# Designing a nanobody against ThiS

The target is the sulfur carrier protein ThiS from Poribacteria bacterium.

Target sequence: MKIRLNGEETEVRLNLSVYELLIALELDPAQSGIAVAVDREVIPKTAWQATELRENSDVEIIRAVQGG

Starting nanobody, numbered sequentially along the chain: DVQLVESGGGLVQAGGSLRLSCAASGFTEIILYDYWGRQAPGKGREWVSGIVTINGDTAYASSVKGRFTISRDNAKNTLYLQMNNLKPEDTALYYCVKLVRLGGSANPLAGLEHYWGQGTQVTVSS

Predicted starting complex, target first:
Amino acid sequence: MKIRLNGEETEVRLNLSVYELLIALELDPAQSGIAVAVDREVIPKTAWQATELRENSDVEIIRAVQGG
Amino acid sequence: DVQLVESGGGLVQAGGSLRLSCAASGFTEIILYDYWGRQAPGKGREWVSGIVTINGDTAYASSVKGRFTISRDNAKNTLYLQMNNLKPEDTALYYCVKLVRLGGSANPLAGLEHYWGQGTQVTVSS
Repeated sequence: MKIRLNGEETEVRLNLSVYELLIALELDPAQSGIAVAVDREVIPKTAWQATELRENSDVEIIRAVQGG
Repeated sequence: DVQLVESGGGLVQAGGSLRLSCAASGFTEIILYDYWGRQAPGKGREWVSGIVTINGDTAYASSVKGRFTISRDNAKNTLYLQMNNLKPEDTALYYCVKLVRLGGSANPLAGLEHYWGQGTQVTVSS
């Protein structure tokens, strides 16, 4: 399966959930400051486990690593 | 020879409790995420609760939060779901799933695999 992740085409073997994608990328889903959009629609944190990626999903992951 | 075997399901009255187990054997892969799903008759699959294995973080679907507790015994490689205050709407086939990384790839998304258990039936009577 191919997805687009932050503008780059990426191959994944599975229909991963948004939550599983974050885990596989070694991001902590419990950490504040992570926002995810799929096909230009923001997915709320409460829906990450229920939202599965599909062929050609356009995924954007934004991390707010702001100190000041 | 990877095997996932769920147990602990059954018929229980509303307000009751069950403890589900998912015993894993034959794994040589790194388990990233270990979780329970359920499927009620005529409905799609629903994620229930999961544990991220590297840091122990747990998460719960809003419908079960405060009633269900997920845990893992690393020595036995067994995943548990303690289900308290059961309701008729909890009636479903409960199954465990493991997200694993197969070795040999530098790409963190390559070589991922799901392993599924066959499920254990939970029936909650009113």

All structures and binding outcomes here come from computation, not from experiment.

## CDR1 and CDR3 on the target's Glu20 helix

What does L32I/L99P do to the starting design?

Prediction: The modelled interface deteriorates sharply, with no reliable pose. Binder Leu32 had only grazed target Ile23 and Ala24, while binder Leu99 rested against target Glu20. Proline may distort CDR3, though either change could be responsible.

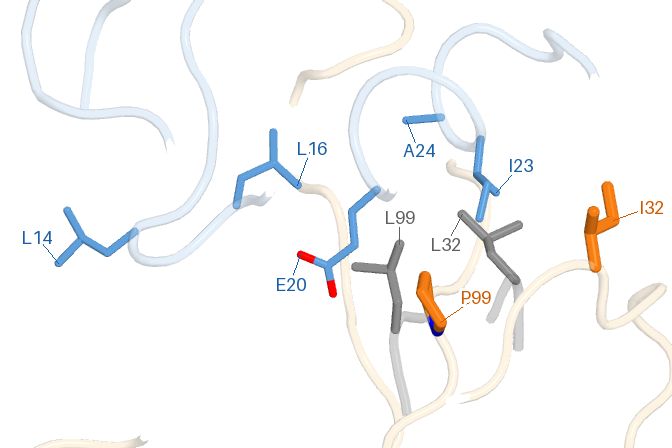
L32I/L99P near target Glu20, Ile23 and Ala24, with old side chains gray, new ones orange and target residues blue. Only one of the repeated predictions is pictured each time, with dashes for its possible hydrogen bonds; the text goes by what most predictions agree on, which may be fewer bonds.

How does P108I/L109I fare in CDR3?

Prediction: It is expected to impair binding. Binder Ile108 barely reaches the target, and Ile109 keeps leucine's contacts with target Thr10, Val12, Leu21 and Leu25. Binder Leu112 and His114 both lose target Leu14, so the branched isoleucines may shift the loop.

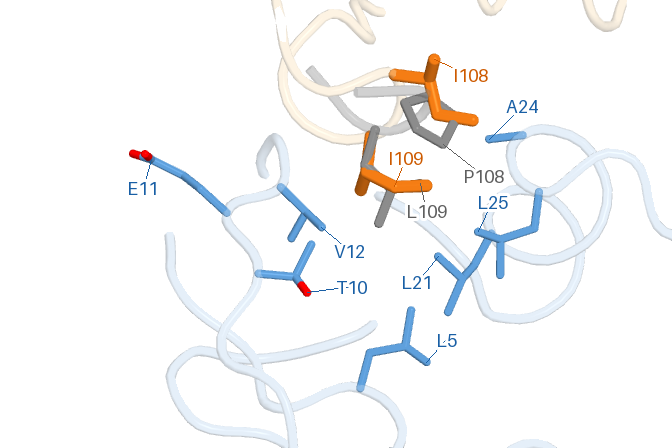
P108I/L109I beside target Val12, Leu21, Ala24 and Leu25.

## Around target Glu20 and Asp28

What follows from Y35W/V52R?

Prediction: The modelled interface improves, and this becomes the working design. In CDR1, Trp35 hydrogen-bonds to target Glu20, which tyrosine scarcely touched. In CDR2, Arg52 gives up valine's contact with target Tyr19, keeps Ile23 and forms a salt bridge with Asp28. Both changes give an acidic group a partner, so both plausibly help.

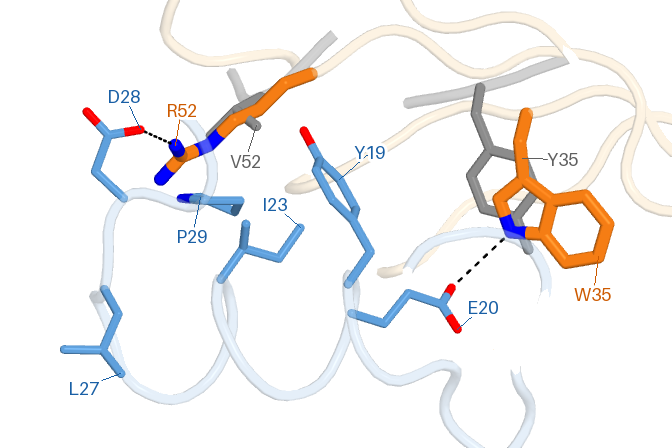
Y35W/V52R with target Glu20, Ile23 and Asp28.

What happens when I54R/L99F is added?

Prediction: Binding is predicted to improve, and both changes join the working design. Binder Phe99 retains leucine's contacts with target Glu20 and Ile23 and extends to Leu14 and Leu16, a greasy surface suited to a ring. Binder position 54 makes no lasting contact before or after, so Phe99 is the likelier contributor, although it is not isolated.

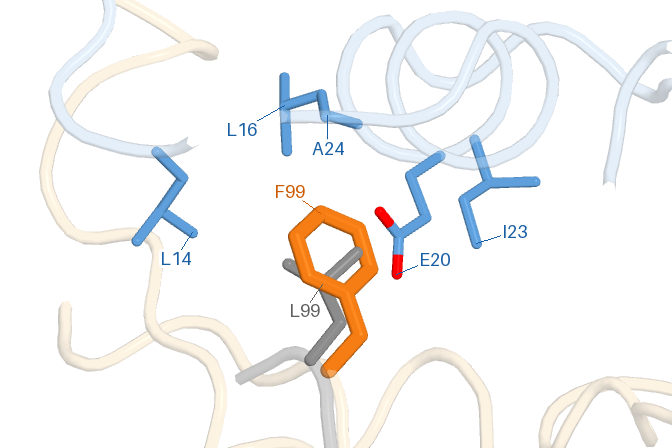
L99F among target Leu14, Leu16, Glu20 and Ile23.

What is the effect of W35H/R52W?

Prediction: The modelled interface deteriorates. The smaller binder His35 loses the hydrogen bond to target Glu20. Binder Trp52 lies against target Ile23, Asp28 and Pro29 but cannot form a salt bridge. The added packing apparently does not repay the lost polar pairings.

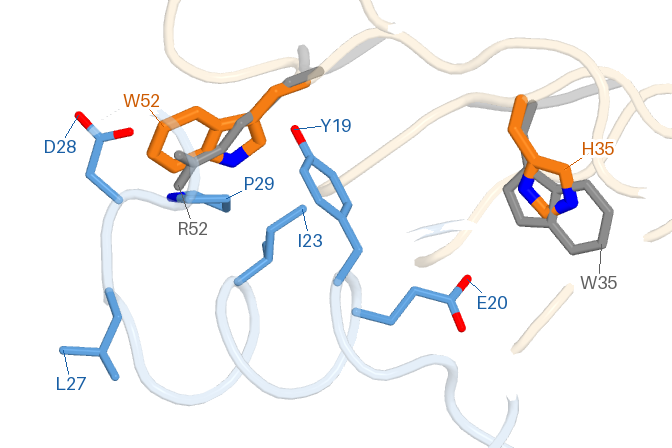
W35H/R52W with target Glu20, Ile23, Asp28 and Pro29.

## CDR2 and the far end of CDR3

How does the working design respond to D57S/L109I?

Prediction: Modelled binding is severely impaired, and the pose becomes uncertain. Binder Asp57 had only brushed target Ala30, whereas binder Leu109 sat against target Val12, Leu21 and Leu25. This patch may prefer leucine's shape, since the earlier Ile109 design also lost ground, but both carry a second change.

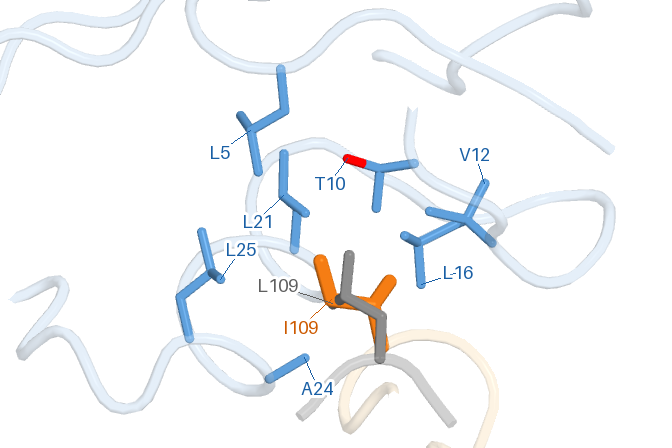
L109I beside target Val12, Leu21 and Leu25.

What about A59G/L112A?

Prediction: This pair is predicted to impair binding. Binder Gly59 nearly loses alanine's contact with target Gln49. Binder Ala112 makes a backbone hydrogen bond to target Arg13 but gives up leucine's packing against Leu16 and Ala24. Lost nonpolar contact probably outweighs the gains, which include a hydrogen bond from binder Tyr33 to target Gln49.

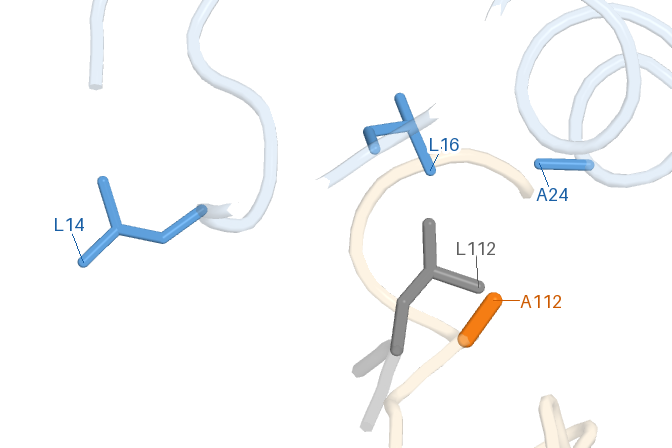
L112A near target Leu14, Leu16 and Ala24.

Where does P108S/H114Y lead?

Prediction: The modelled interface deteriorates. Binder Ser108 loses proline's faint contact with target Ala24 and Leu25. Binder Tyr114 keeps histidine's hydrogen bond to target Glu20, trades Leu14 for Arg13, Asn15 and Leu16, and hydrogen-bonds to the Asn15 backbone. These contacts do not readily explain the decline.

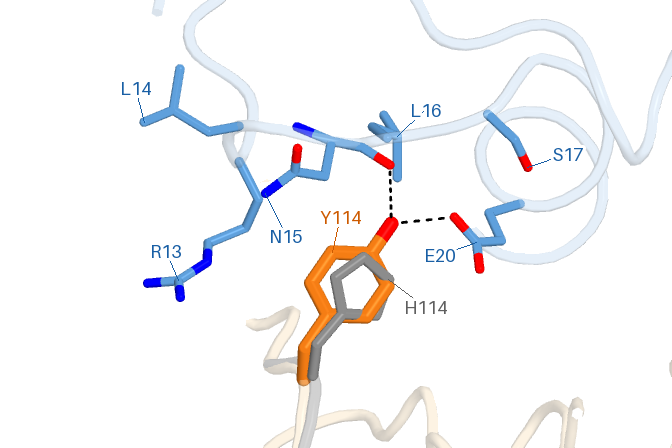
H114Y with target Arg13, Asn15, Leu16 and Glu20.

What does F99L/H114Q do?

Prediction: It is expected to impair binding. Binder Leu99 no longer reaches target Leu14 and Leu16. Binder Gln114 preserves the hydrogen bond to target Glu20 but not the packing against it. The two rings seem to supply coverage that these replacements lack.

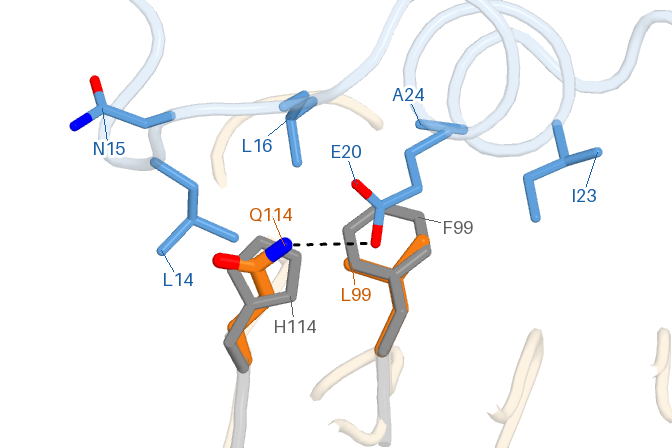
F99L/H114Q near target Leu14, Leu16 and Glu20.

And R52V/H114Y?

Prediction: The modelled interface deteriorates greatly. Binder Val52 loses the salt bridge to target Asp28 and only skims Tyr19 and Ile23. Binder Tyr114 still hydrogen-bonds to target Glu20, and binder Asn55 gains a hydrogen bond to target Asp28. The drop exceeds that of the other Tyr114 design, suggesting that Arg52 matters.

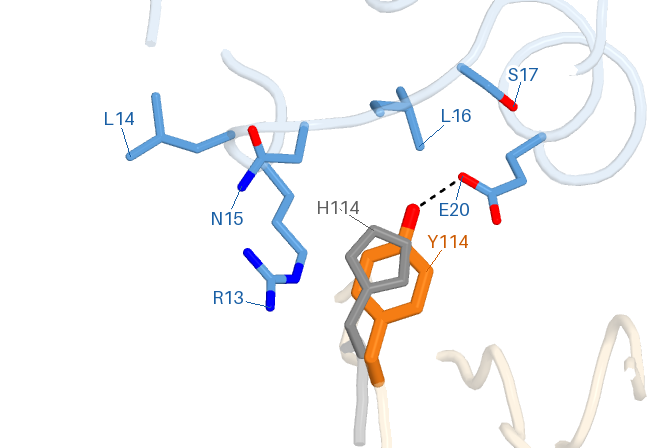
H114Y beside target Arg13 and Glu20.

## Near target Leu25 and Glu26

What comes of I30G/P108L?

Prediction: The pair is predicted to improve binding and enters the working design. Where proline barely met the helix end, binder Leu108 packs against target Leu25 and Glu26. Its reach probably helps, but Gly30 could influence CDR1's shape even though that binder position has no steady contact.

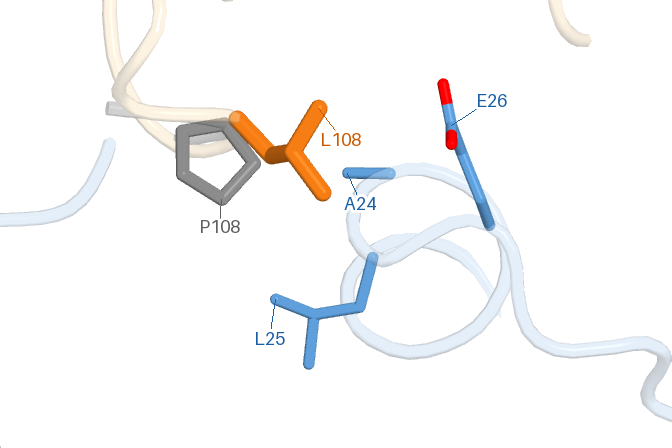
P108L beside target Ala24, Leu25 and Glu26.

How does W35F/L108I compare?

Prediction: The modelled interface deteriorates badly, leaving no dependable pose. Binder Phe35 lacks the ring NH that lets tryptophan hydrogen-bond to target Glu20. Binder Ile108 branches nearer the backbone than leucine and may fit target Leu25 and Glu26 poorly. The two effects cannot be separated.

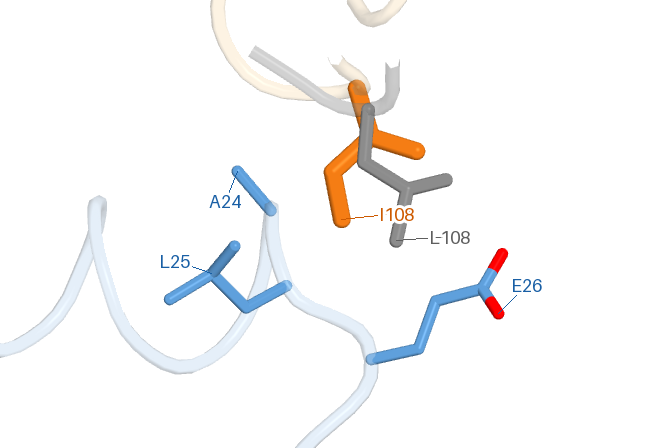
L108I, laid onto the working design's pose, near target Leu25 and Glu26.

## Along the helix and its neighbouring loops

What results from Y33R/H114L?

Prediction: A large impairment of binding is expected, and no pose is convincing. Binder Tyr33 had covered target Tyr19, Glu20 and Ile23, and flexible arginine may replace that flat surface poorly. Binder Leu114 cannot make histidine's side-chain hydrogen bond to target Glu20.

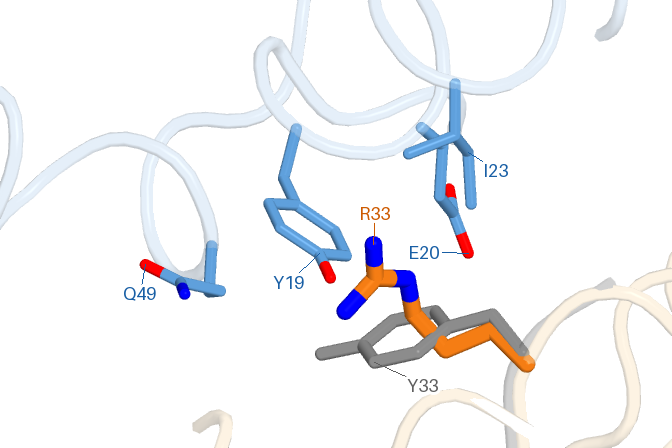
Y33R, laid onto the working design's pose, near target Tyr19, Glu20 and Ile23.

What does D57W/H114F bring?

Prediction: The modelled interface deteriorates steeply. Binder Trp57 loses aspartate's light touch on target Ala30. Binder Phe114 packs against target Arg13, Leu16 and Glu20 but cannot hydrogen-bond to the acid, suggesting that a ring alone is insufficient. The salt bridge between framework Arg45 and target Glu52 also disappears.

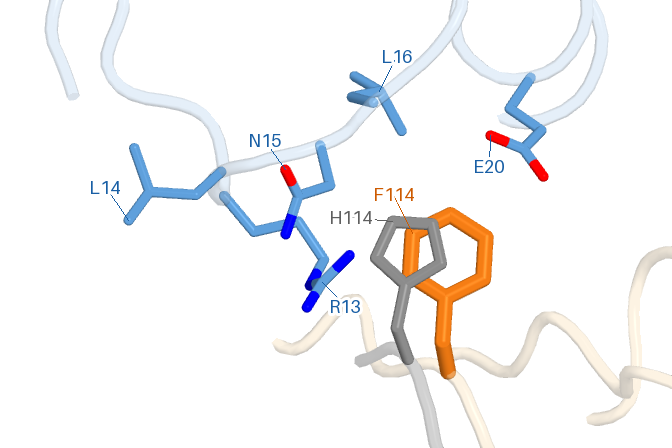
H114F with target Arg13, Leu16 and Glu20.

How does F99K/H114Q turn out?

Prediction: Modelled binding is strongly impaired, with no trustworthy pose. Binder Phe99 had covered target Leu16, Glu20, Ile23 and Ala24, while binder His114 hydrogen-bonded to target Glu20. Gln114 cost less alongside Leu99, in an earlier background, so lysine's charge probably suits this largely nonpolar site poorly despite the nearby acid.

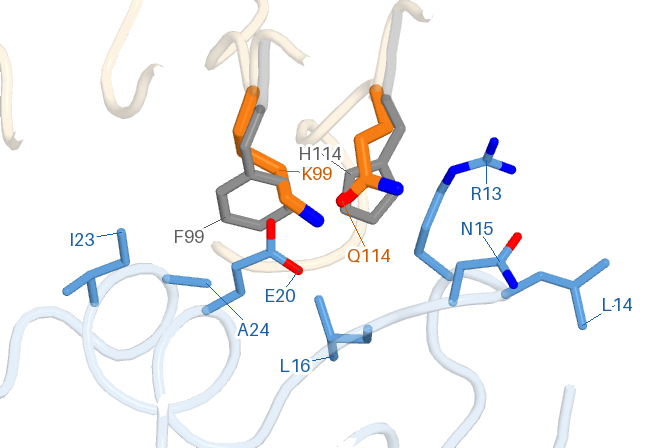
F99K/H114Q, laid onto the working design's pose, near target Leu16, Glu20 and Ile23.

What is the outcome of L32I/L108T?

Prediction: The modelled interface deteriorates. Binder Ile32 packs more closely on target Ile23, but the short, polar Thr108 only grazes target Ala24 and Leu25. New contacts from binder Ala106 and Asn107 apparently do not replace leucine's packing against target Leu25 and Glu26.

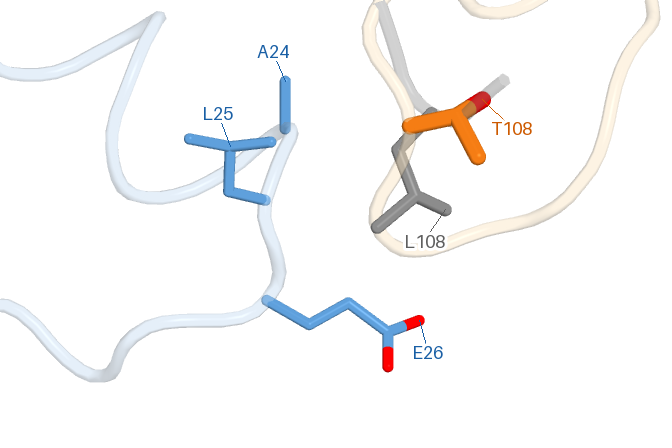
L32I/L108T shown at binder position 108, near target Ala24, Leu25 and Glu26.

## What the target wants

The best design carries I30G/Y35W/V52R/I54R/L99F/P108L. Its modelled interface is confident and greatly improved over the start.

Final sequence: DVQLVESGGGLVQAGGSLRLSCAASGFTEGILYDWWGRQAPGKGREWVSGIRTRNGDTAYASSVKGRFTISRDNAKNTLYLQMNNLKPEDTALYYCVKFVRLGGSANLLAGLEHYWGQGTQVTVSS

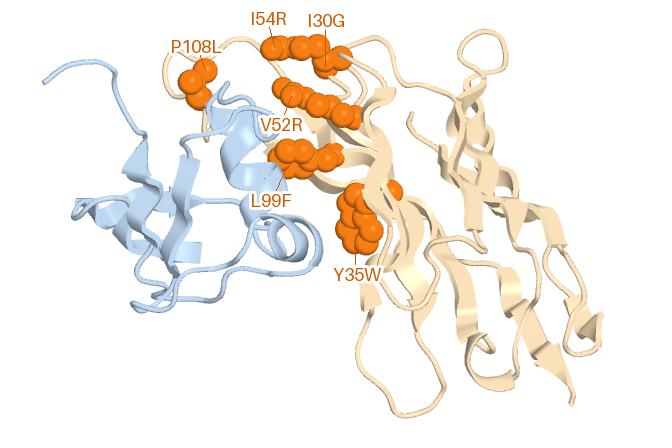
The final complex, with the target pale blue, the binder pale orange and side chains that differ from the start as orange spheres.

The predictions favor covering the target's Tyr19–Leu25 helix with nonpolar side chains while pairing its exposed acids. Because the changes come in pairs, each single-position preference is an inference.

Target Glu20 is best served by hydrogen bonds from binder Trp35 and His114, and target Asp28 by a salt bridge from binder Arg52. Binder Tyr33 and Phe99 supply rings over target Glu20 and Ile23, while leucines at binder positions 108, 109 and 112 cover target Leu21, Ala24, Leu25 and Glu26. Binder Arg101 hydrogen-bonds to the target Ala24 backbone. Further salt bridges join binder Arg45 to target Glu52 and binder Glu113 to target Arg13, and framework Trp47 and Trp116 add packing, though none of these binder residues is varied.

In the binder, the predictions argue against removing donors at 35 or 114, losing the positive charge at 52, placing proline or lysine at 99, replacing Tyr33 with arginine, and shortening the CDR3 leucines or exchanging them for isoleucine. Even replacements for His114 that keep its hydrogen bond appear only in designs predicted to bind less well.